# Reading an antibody interface on cysteine desulfurase

The starting design is an antibody Fv with no well-defined position on its target, cysteine desulfurase from Fructilactobacillus florum. Every structure and binding effect described here is a computed prediction, not a measurement.

Target sequence: MQFKTEVRLPNSPMSYRLNPEIKVFTLLDLNFTKSKRGNYELQQSLGTAPGSAKEIKLKLTISNDLTTFKMAVVDSTGLQTINIFKQPADQAVQERFNFTIRQLVLRKVLTVTKLPD

Starting Fv: VH: DVQLQESGPSLVKPSQTLSLTCSVTGDSVSSRLWSWIRKFPGNRLEYMGFVYDADNIGYNPSLKSRISITRDTSKNQYYLDLNSVTTEDTATYYCANTGFAYWGQGTLVTVSA VL: DIVLTQSPATLSVTPGNSVSLSCRASQSIKDVLHWYQQKSHESPRLLIKYASELDSGIPSRFSGSGSGTDFTLSINSVETEDFGMYFCQQADEASLTFGGGTKLEIK

Predicted structure:
């Protein structure tokens, strides 16, 4: 996908942006890895069976200048987007997604805004 | 199953440079932020600093004039150099991933005449 | 630097009793506080991350609470393998700091 300043996930009531106080040290401390192009990449399991063919992951890529990003929930291959907010939802996956987002907000990586109805 | 192992001298004389190696298996040194931590007699822990790459290195301000942390990705190792040591640098030195999961077993370094 | 003050320095307890260990930060660190156990001749072991989240494989008798500046590690019904040093550590700033530790020993 393209790098954006604002990301919205399918059927999510939330909008996501990078925190303007974002720091490289924090990304590295949160186990982001630096790509050959200098971007910061994270794949975080949201499933109960890491490494399995049924694994669901949060995939997050932040541009090297820390101004734009990509974010999606993906399958075990990292290639296919999964809609975790469509009913009936897997409650455990949503809880781990919310936990991961909370940590990123707490560490000043992301900001979250509720979208208007 | 990431493993870290410290190696280096157990005795260093005052004014010399303390040099330690951390060997990493089960992960790439280039994929994470890696740290040095020491524990003094009396059980006080001190974070010494970290390395990720040439542009992302940080040191505890109390050590900034004396410390260097480097890495060699071809050997999958990273290093601690602490210059001009005194007896107050006697401690057990640990390498660790600052992601909180993996620590080496520690190596005691004594600074003594 | 953020200073973490742990109390008490030493805590004597009979196995089967419950204890609480305190960690106080010199400024708010939100929830970004971790707890470690270190037994004699061993490396530190992560117990709790982000004030309250047990690390994988940690027994449920361990729990953490607090936010901002005041944090507590609780051990319900202490077992003999629990004796040792306990450290808190903040990760809110790049200059990471540890508390002075609490020694948990048999009464």
């Amino acid at each position: 996908m393209q790098f954006k300043t604002e990301v919205r996930l399918p059927n999510s009531p939330m909008s996501y942006r990078l925190n303007p106080e974002i720091k490289v040290f924090t990304l590295l401390d949160l186990n982001f890895t630096k790509s050959k192009r200098g971007n910061y990449e994270l794949q975080q399991s949201l499933g109960t069976a890491p490494g399995s063919a049924k694994e669901i992951k949060l995939k997050l890529t932040i541009s090297n200048d820390l101004t734009t990003f990509k974010m999606a929930v993906v399958d075990s291959t990292g290639l296919q987007t999964i809609n975790i907010f469509k009913q009936p939802a897997d409650q455990a996956v949503q809880e781990r997604f919310n936990f991961t987002i909370r940590q990123l907000v707490l560490r000043k990586v992301l900001t979250v805004t509720k979208l208007p109805d | 199953d990431v493993q870290l192992q410290e190696s280096g001298p157990s005795l260093v004389k005052p004014s010399q440079t303390l040099s330690l190696t951390c060997s990493v298996t089960g992960d790439s040194v280039s994929s994470r932020l890696w740290s040095w931590i020491r524990k003094f007699p009396g059980n006080r822990l001190e974070y010494m600093g970290f390395v990720y790459d040439a542009d992302n290195i940080g040191y505890n301000p109390s050590l900034k004039s004396r410390i260097s942390i480097t890495r060699d990705t071809s050997k999958n190792q990273y290093y601690l150099d602490l210059n001009s040591v005194t007896t107050e640098d006697t401690a057990t030195y640990y390498c660790a991933n600052t992601g909180f999961a993996y620590w080496g077993q520690g190596t005691l370094v004594t600074v003594s005449a | 630097d953020i200073v973490l003050t742990q109390s008490p320095a030493t805590l004597s307890v009979t196995p089967g009793n419950s204890v609480s260990l305190s960690c106080r930060a010199s400024q708010s660190i939100k929830d970004v506080l971790h707890w470690y156990q270190q037994k004699s001749h061993e490396s530190p072991r992560l117990l709790i991350k982000y004030a309250s989240e047990l690390d994988s494989g940690i027994p449920s008798r361990f729990s953490g609470s607090g936010s901002g500046t005041d944090f507590t590690l609780s051990i319900n019904s202490v077992e003999t393998e629990d004796f040792g040093m306990y450290f808190c550590q903040q990760a809110d700033e790049a200059s990471l700091t540890f508390g002075g530790g609490t020694k948990l020993e048999i009464k």

HC and LC mark the antibody's heavy and light chains, each numbered sequentially rather than by an antibody scheme. Every variant is built on, and compared with, the best design so far, called the template.

## CDR-H3 and the light-chain loops

The HC T98→R / LC A94→E variant is predicted to bind the target better, and becomes the template. The Fv now settles into a defined pose. In CDR-H3, HC R98 lies against target F25 and D29 and forms a salt bridge with the aspartate, while LC E94 in CDR-L3 also rests on target F25. Arginine's long, positively charged side chain suits an aromatic ring beside an acid, though either substitution could be responsible.

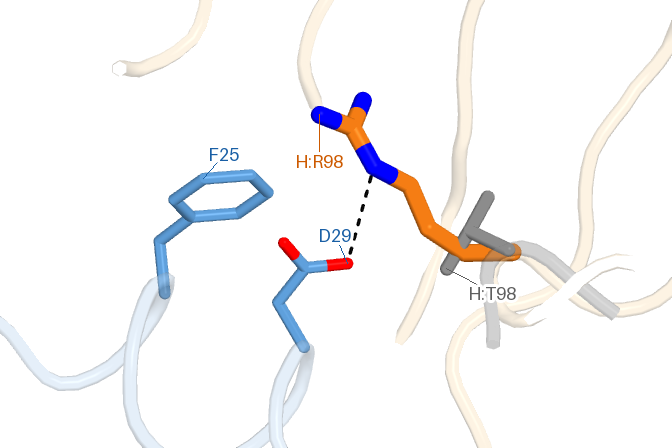
HC T98→R beside target F25 and D29, with the old side chain gray, the new one orange and target residues blue. Here and below, any dashes link polar atoms that lie close in one sampled model; the text goes by what most predictions agree on, which may be fewer bonds.

For LC K30→S / LC D31→E, we'd expect binding to be much stronger than the template's, so both CDR-L1 substitutions are kept. LC S30 only grazes target L106, where the lysine packed. LC E31 retains the salt bridge to target R102 and now reaches L106 too, plausibly thanks to its extra methylene. The pose shifts, bringing LC Y50 against target L106 and R107 and into a backbone hydrogen bond with target R102.

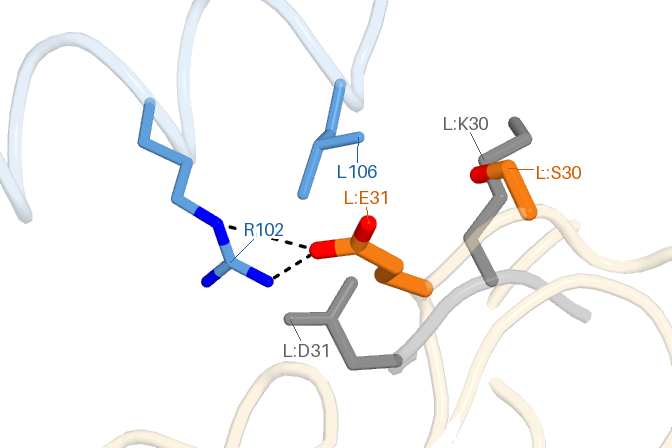
LC D31→E and LC K30→S with target R102 and L106.

With LC E53→T / LC S95→N in place, predicted binding stays about level, and the template is unchanged. In CDR-L2, LC T53 still touches target F99 but gives up glutamate's salt bridge to target R96 and hydrogen bond to target Q103. New packing of LC K49 and LC Y50 on target F99 may compensate. LC position 95, in CDR-L3, makes no lasting contact either way.

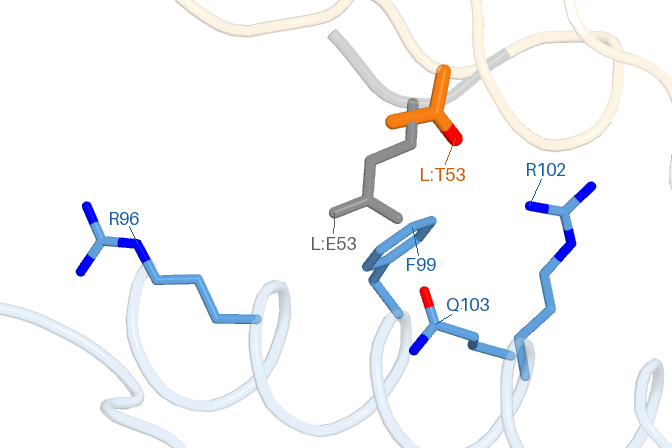
LC E53→T with target R96, F99, R102 and Q103.

Once LC E31→Y / LC Y50→W is introduced, the modelled Fv binds far more loosely. LC Y31 packs against target Q103 and L106 but has no charge to pair with target R102. LC W50, in CDR-L2, meets target L30 instead of the helix the tyrosine held, and LC E53 loses its hydrogen bond to target Q103. Extra aromatic bulk seems a poor exchange for those polar interactions.

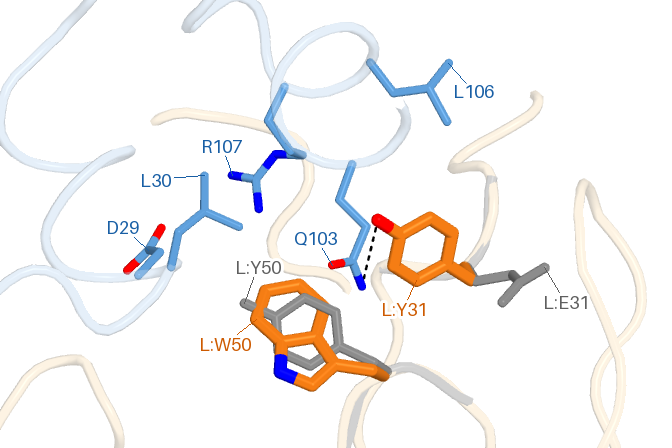
LC Y50→W and LC E31→Y near target L30, Q103 and L106, with the old binder laid onto the new pose.

The HC R98→K / LC V32→W variant is predicted to bind much worse, and has no reliable pose. In the template, LC V32 of CDR-L1 sits against target R107, where tryptophan may be too large. Lysine keeps the charge at HC 98 but lacks arginine's flat guanidinium group, which may matter beside target F25 and D29.

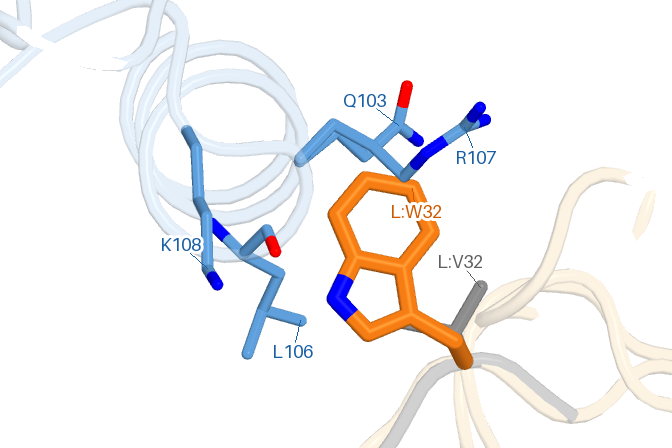
LC V32→W laid onto the template's pose, near target Q103, L106, R107 and K108.

## CDR-H1, CDR-H2 and CDR-L2

For HC S31→T / HC Y52→F / LC Y50→Q, we'd expect far weaker binding than the template's. HC T31 loses a glancing CDR-H1 contact with target T33, while HC F52 in CDR-H2 keeps target L28 and adds K34. LC Q50 merely brushes target Q103 and R107, without tyrosine's packing or backbone hydrogen bond, which is a likely cost. HC L33 also leaves target D29 and HC R98 leaves target F25; a new salt bridge from HC D53 to target K34 does not rescue the variant.

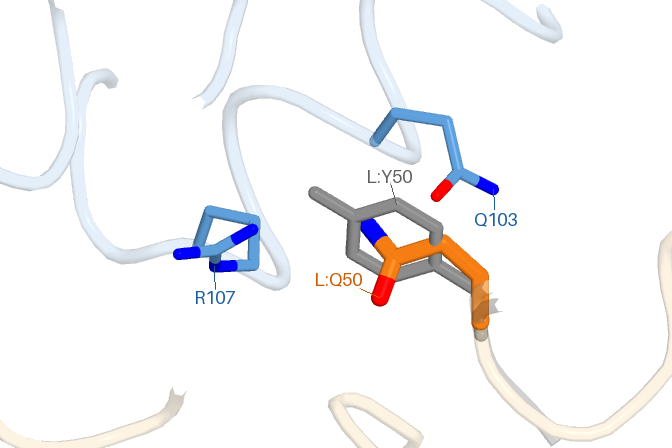
LC Y50→Q near target Q103 and R107, with the old binder laid onto the new pose.

With HC Y52→E / LC S30→F in place, computed binding falls sharply and no clear pose emerges. The template's HC Y52 covers target L28, a greasy neighbour that probably suits a carboxylate poorly. Phenylalanine also adds bulk where LC S30 only skims target L106, so the cause is ambiguous.

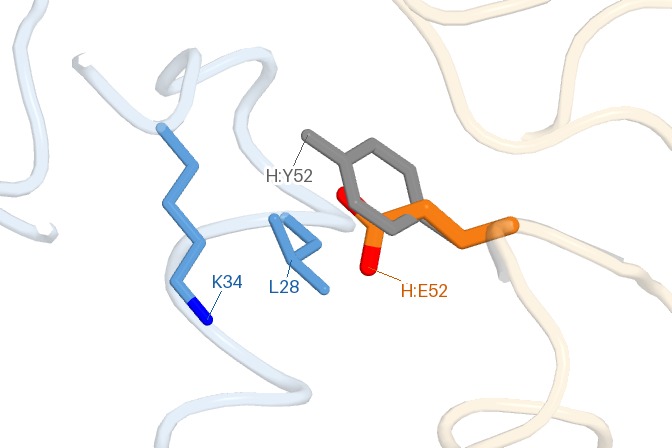
HC Y52→E laid onto the template's pose, beside target L28 and K34.

Once HC L33→N / LC K49→I / LC E94→K is introduced, the Fv is predicted to bind far more loosely, with no settled placement. HC L33 in CDR-H1 normally nestles among target F25, L28 and D29, and polar asparagine could weaken that packing. However, the variant also removes a framework lysine near the like-charged target R96 and reverses a charge beside target F25, so no single substitution can be blamed.

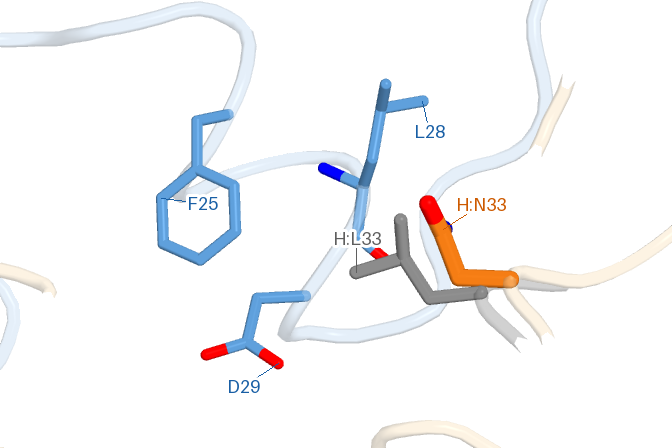
HC L33→N laid onto the template's pose, with target F25, L28 and D29.

The HC N56→I / LC Y50→T variant binds the target worse in the prediction. HC I56 in CDR-H2 keeps target L28 and adds V24, but the short LC T50 only grazes target Q103. HC F50 and HC R98 come off target F25, and LC E53 comes off target F99. These losses apparently outweigh new contacts from HC Y52 and HC D53 to target K34, and a backbone hydrogen bond between LC A91 and target R107.

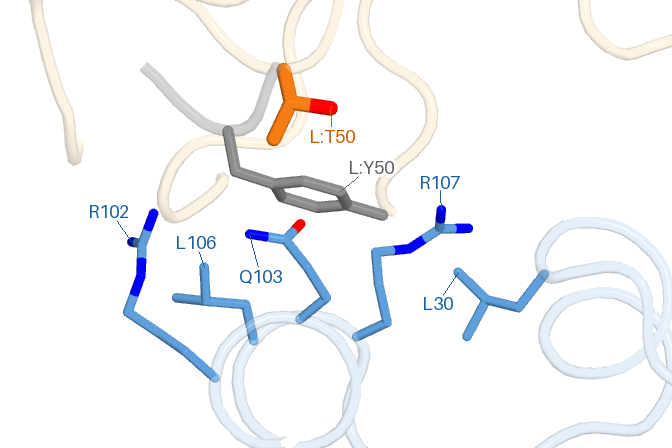
LC Y50→T with target L30, R102, Q103, L106 and R107.

## CDR-L3 and the surrounding loops

For HC V29→I / LC A91→G / LC L96→V, we'd expect stronger binding than the template's, and all three substitutions carry forward. None of the new residues touches the target consistently, and glycine gives up alanine's faint contact with target R107. Nearby, LC E93 gains a salt bridge to target K23. The loops may settle differently, but the substituted residues' own contacts don't explain the gain.

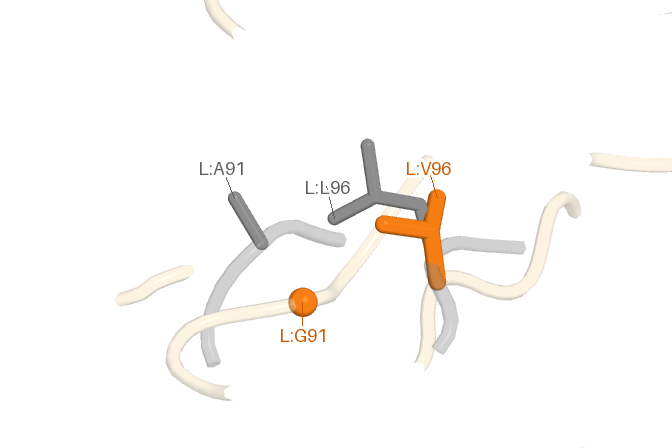
LC A91→G and LC L96→V, with no target residue close enough to draw.

With HC I29→V / LC G91→S / LC D92→K in place, predicted binding drops steeply. HC 29 stays out of contact, and LC S91 just reaches target R107. Whereas LC D92 lightly touched target F25 and R107, the lysine holds neither, and LC Y50 loses its backbone hydrogen bond to target R102. Repulsion between the new lysine and target R107 is a reasonable suspect.

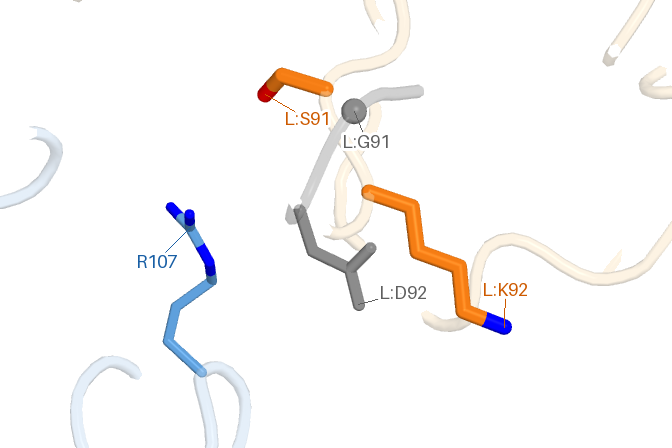
LC D92→K and LC G91→S beside target R107.

Once it carries LC Y50→E / LC E93→F / LC E94→W, the Fv is expected to bind much more loosely, and its pose becomes uncertain. It gives up both the tyrosine ring lying on target Q103, L106 and R107 and the acid paired with target K23; either loss could hurt. LC E94 has no stable contact to lose in this template.

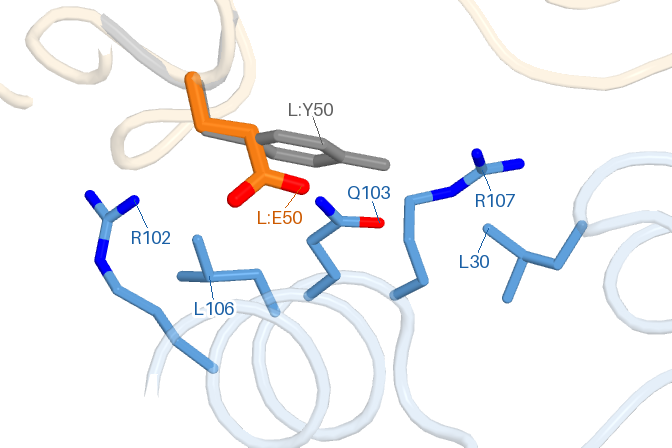
LC Y50→E laid onto the template's pose, near target R102, Q103, L106 and R107.

The HC S31→L / HC D53→W / LC K49→H variant is predicted to bind far worse and finds no dependable pose. Neither heavy-chain position holds the target steadily in the template, and LC K49 only brushes target Q103, so lost contacts explain little. The larger heavy-chain side chains might crowd the rim of the interface.

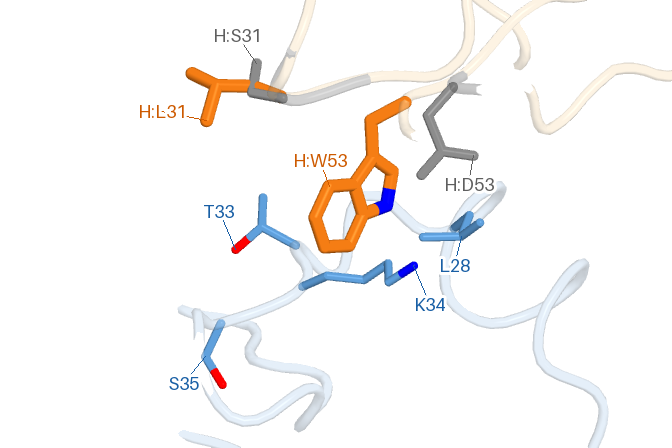
HC D53→W and HC S31→L laid onto the template's pose, near target L28, T33, K34 and S35.

For HC F50→Y / HC Y52→K / LC Y50→F, we'd expect much weaker binding, again without a defined pose. One substitution adds a hydroxyl where HC F50 meets target F25, another puts a charge by target L28, and the third strips the hydroxyl from LC Y50. That hydroxyl may supply the hydrogen bond to the backbone of target R102, but its contribution isn't isolated here.

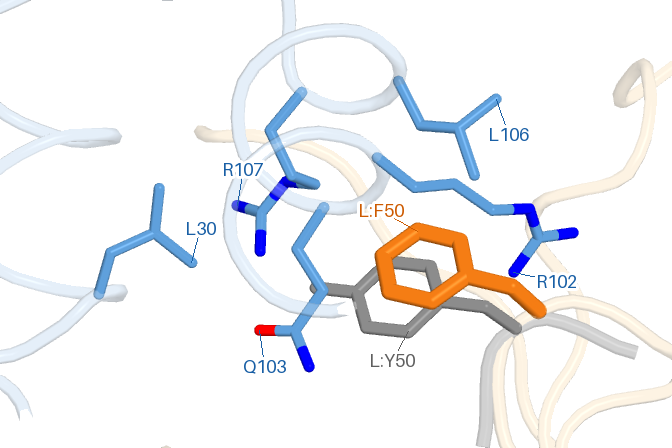
LC Y50→F laid onto the template's pose, near target R102, Q103, L106 and R107.

## Along the target helix from F99 to R107

With LC E53→T / LC E94→K / LC S95→N in place, predicted binding rises, giving a new template. LC T53 rests on target F99 as the glutamate did, and LC N95 remains out of contact. LC K94 gains packing against target F25, probably through its methylene chain, and LC D92 gains a salt bridge to target R107.

The substitutions at LC 53 and 95 were neutral together earlier, which points toward the lysine, although the template has changed in between. It also suggests that LC E94→K alone doesn't account for the poor showing of the variant containing HC L33→N.

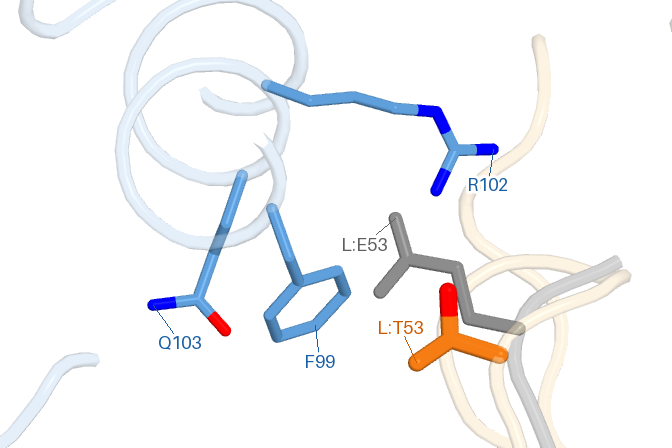
LC E53→T with target F99, R102 and Q103.

Once HC S31→L / LC Y50→G / LC T53→S is introduced, the modelled Fv binds far more loosely and cannot be placed reliably. The template's LC Y50 now spans target F99, Q103, L106 and R107, with hydrogen bonds to target R102 and R107, so glycine probably leaves a substantial gap. Serine also removes a methyl group near target F99, while leucine adds bulk near target T33.

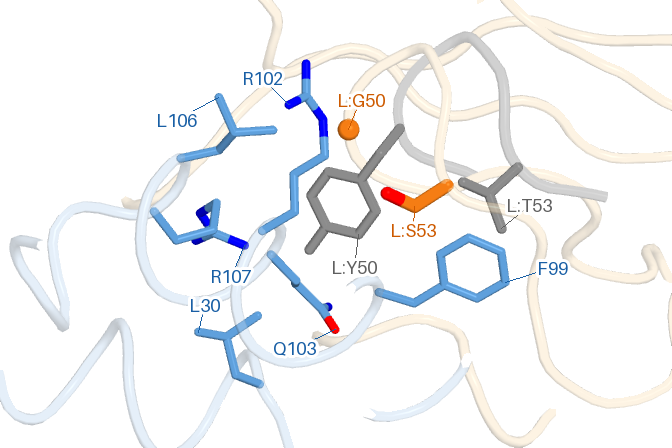
LC Y50→G and LC T53→S with target F99, R102, Q103, L106 and R107.

The HC S31→R / LC E31→D variant is predicted to bind much worse. HC R31 grazes target T33 just as serine did. LC D31 still touches target L106 but loses the salt bridge to target R102. The backbone hydrogen bond from LC Y50 to target R102 and the bridge from LC D92 to target R107 also go, although HC D53 pairs with target K34. Aspartate did reach target R102 in an earlier template, so any need for glutamate's length seems tied to the present pose.

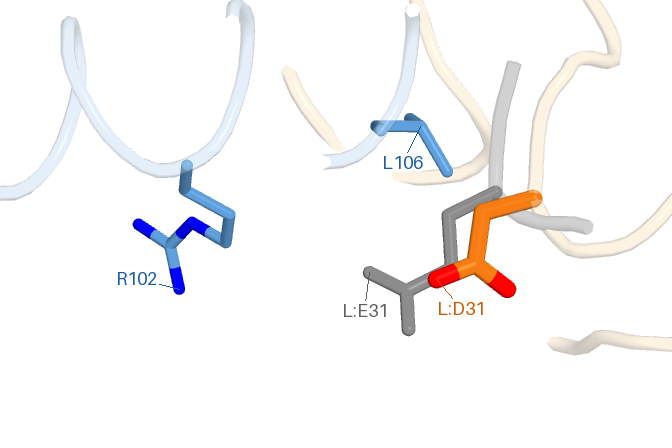
LC E31→D beside target R102 and L106.

For HC R98→K / LC D92→Q, we'd expect binding to be far weaker than the template's. HC K98 preserves the salt bridge to target D29 but not the packing on target F25 and D29. Neutral LC Q92 stays against target R107 without the salt bridge or backbone hydrogen bond, and LC E93 replaces LC K94 on target F25. Each substitution retains only part of the original interaction, so both may contribute.

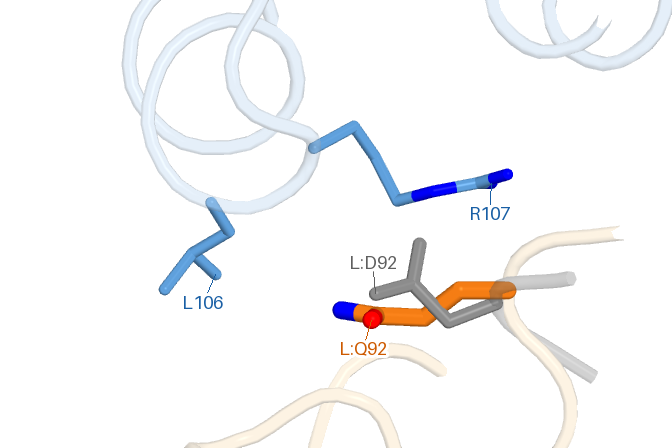
LC D92→Q beside target L106 and R107.

## The interface as a whole

The best design combines HC V29→I / HC T98→R with LC K30→S / LC D31→E / LC E53→T / LC A91→G / LC A94→K / LC S95→N / LC L96→V. It has a confidently modelled interface and is predicted to bind far better than the starting Fv.

Final Fv: VH: DVQLQESGPSLVKPSQTLSLTCSVTGDSISSRLWSWIRKFPGNRLEYMGFVYDADNIGYNPSLKSRISITRDTSKNQYYLDLNSVTTEDTATYYCANRGFAYWGQGTLVTVSA VL: DIVLTQSPATLSVTPGNSVSLSCRASQSISEVLHWYQQKSHESPRLLIKYASTLDSGIPSRFSGSGSGTDFTLSINSVETEDFGMYFCQQGDEKNVTFGGGTKLEIK

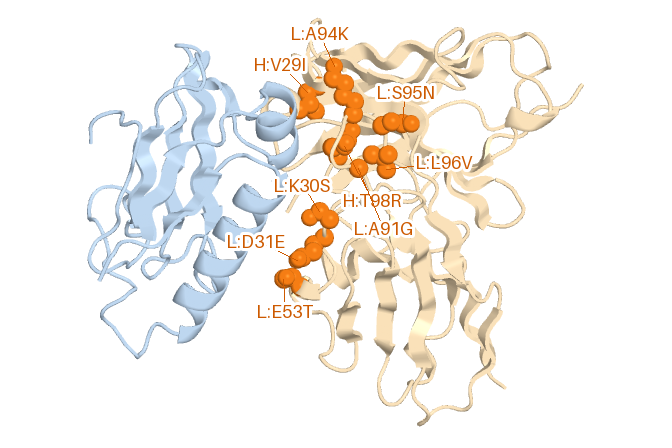
The final complex, with the target pale blue, the binder pale orange and side chains that differ from the start shown as orange spheres.

On the target helix bearing F25, L28 and D29, the predictions favor nonpolar packing plus a matched charge. HC L33, HC F50 and HC Y52 supply aliphatic and aromatic surface, supported by HC N56 and LC K94, while arginine at HC 98 both packs and pairs with target D29.

On the helix from target F99 to R107, they favor a tyrosine flanked by acids. LC Y50 combines broad packing with hydrogen bonding, LC E31 pairs with target R102, and LC D92 pairs with target R107. LC V32, LC K49 and LC T53 complete the packing.

The predictions argue against replacing LC Y50, shortening LC E31, removing the negative charge at LC 92, putting a charge at HC 52 or using lysine at HC 98. Each of those substitutions came with others, so the evidence is most consistent for LC Y50, where every variant with a replacement is predicted to bind worse.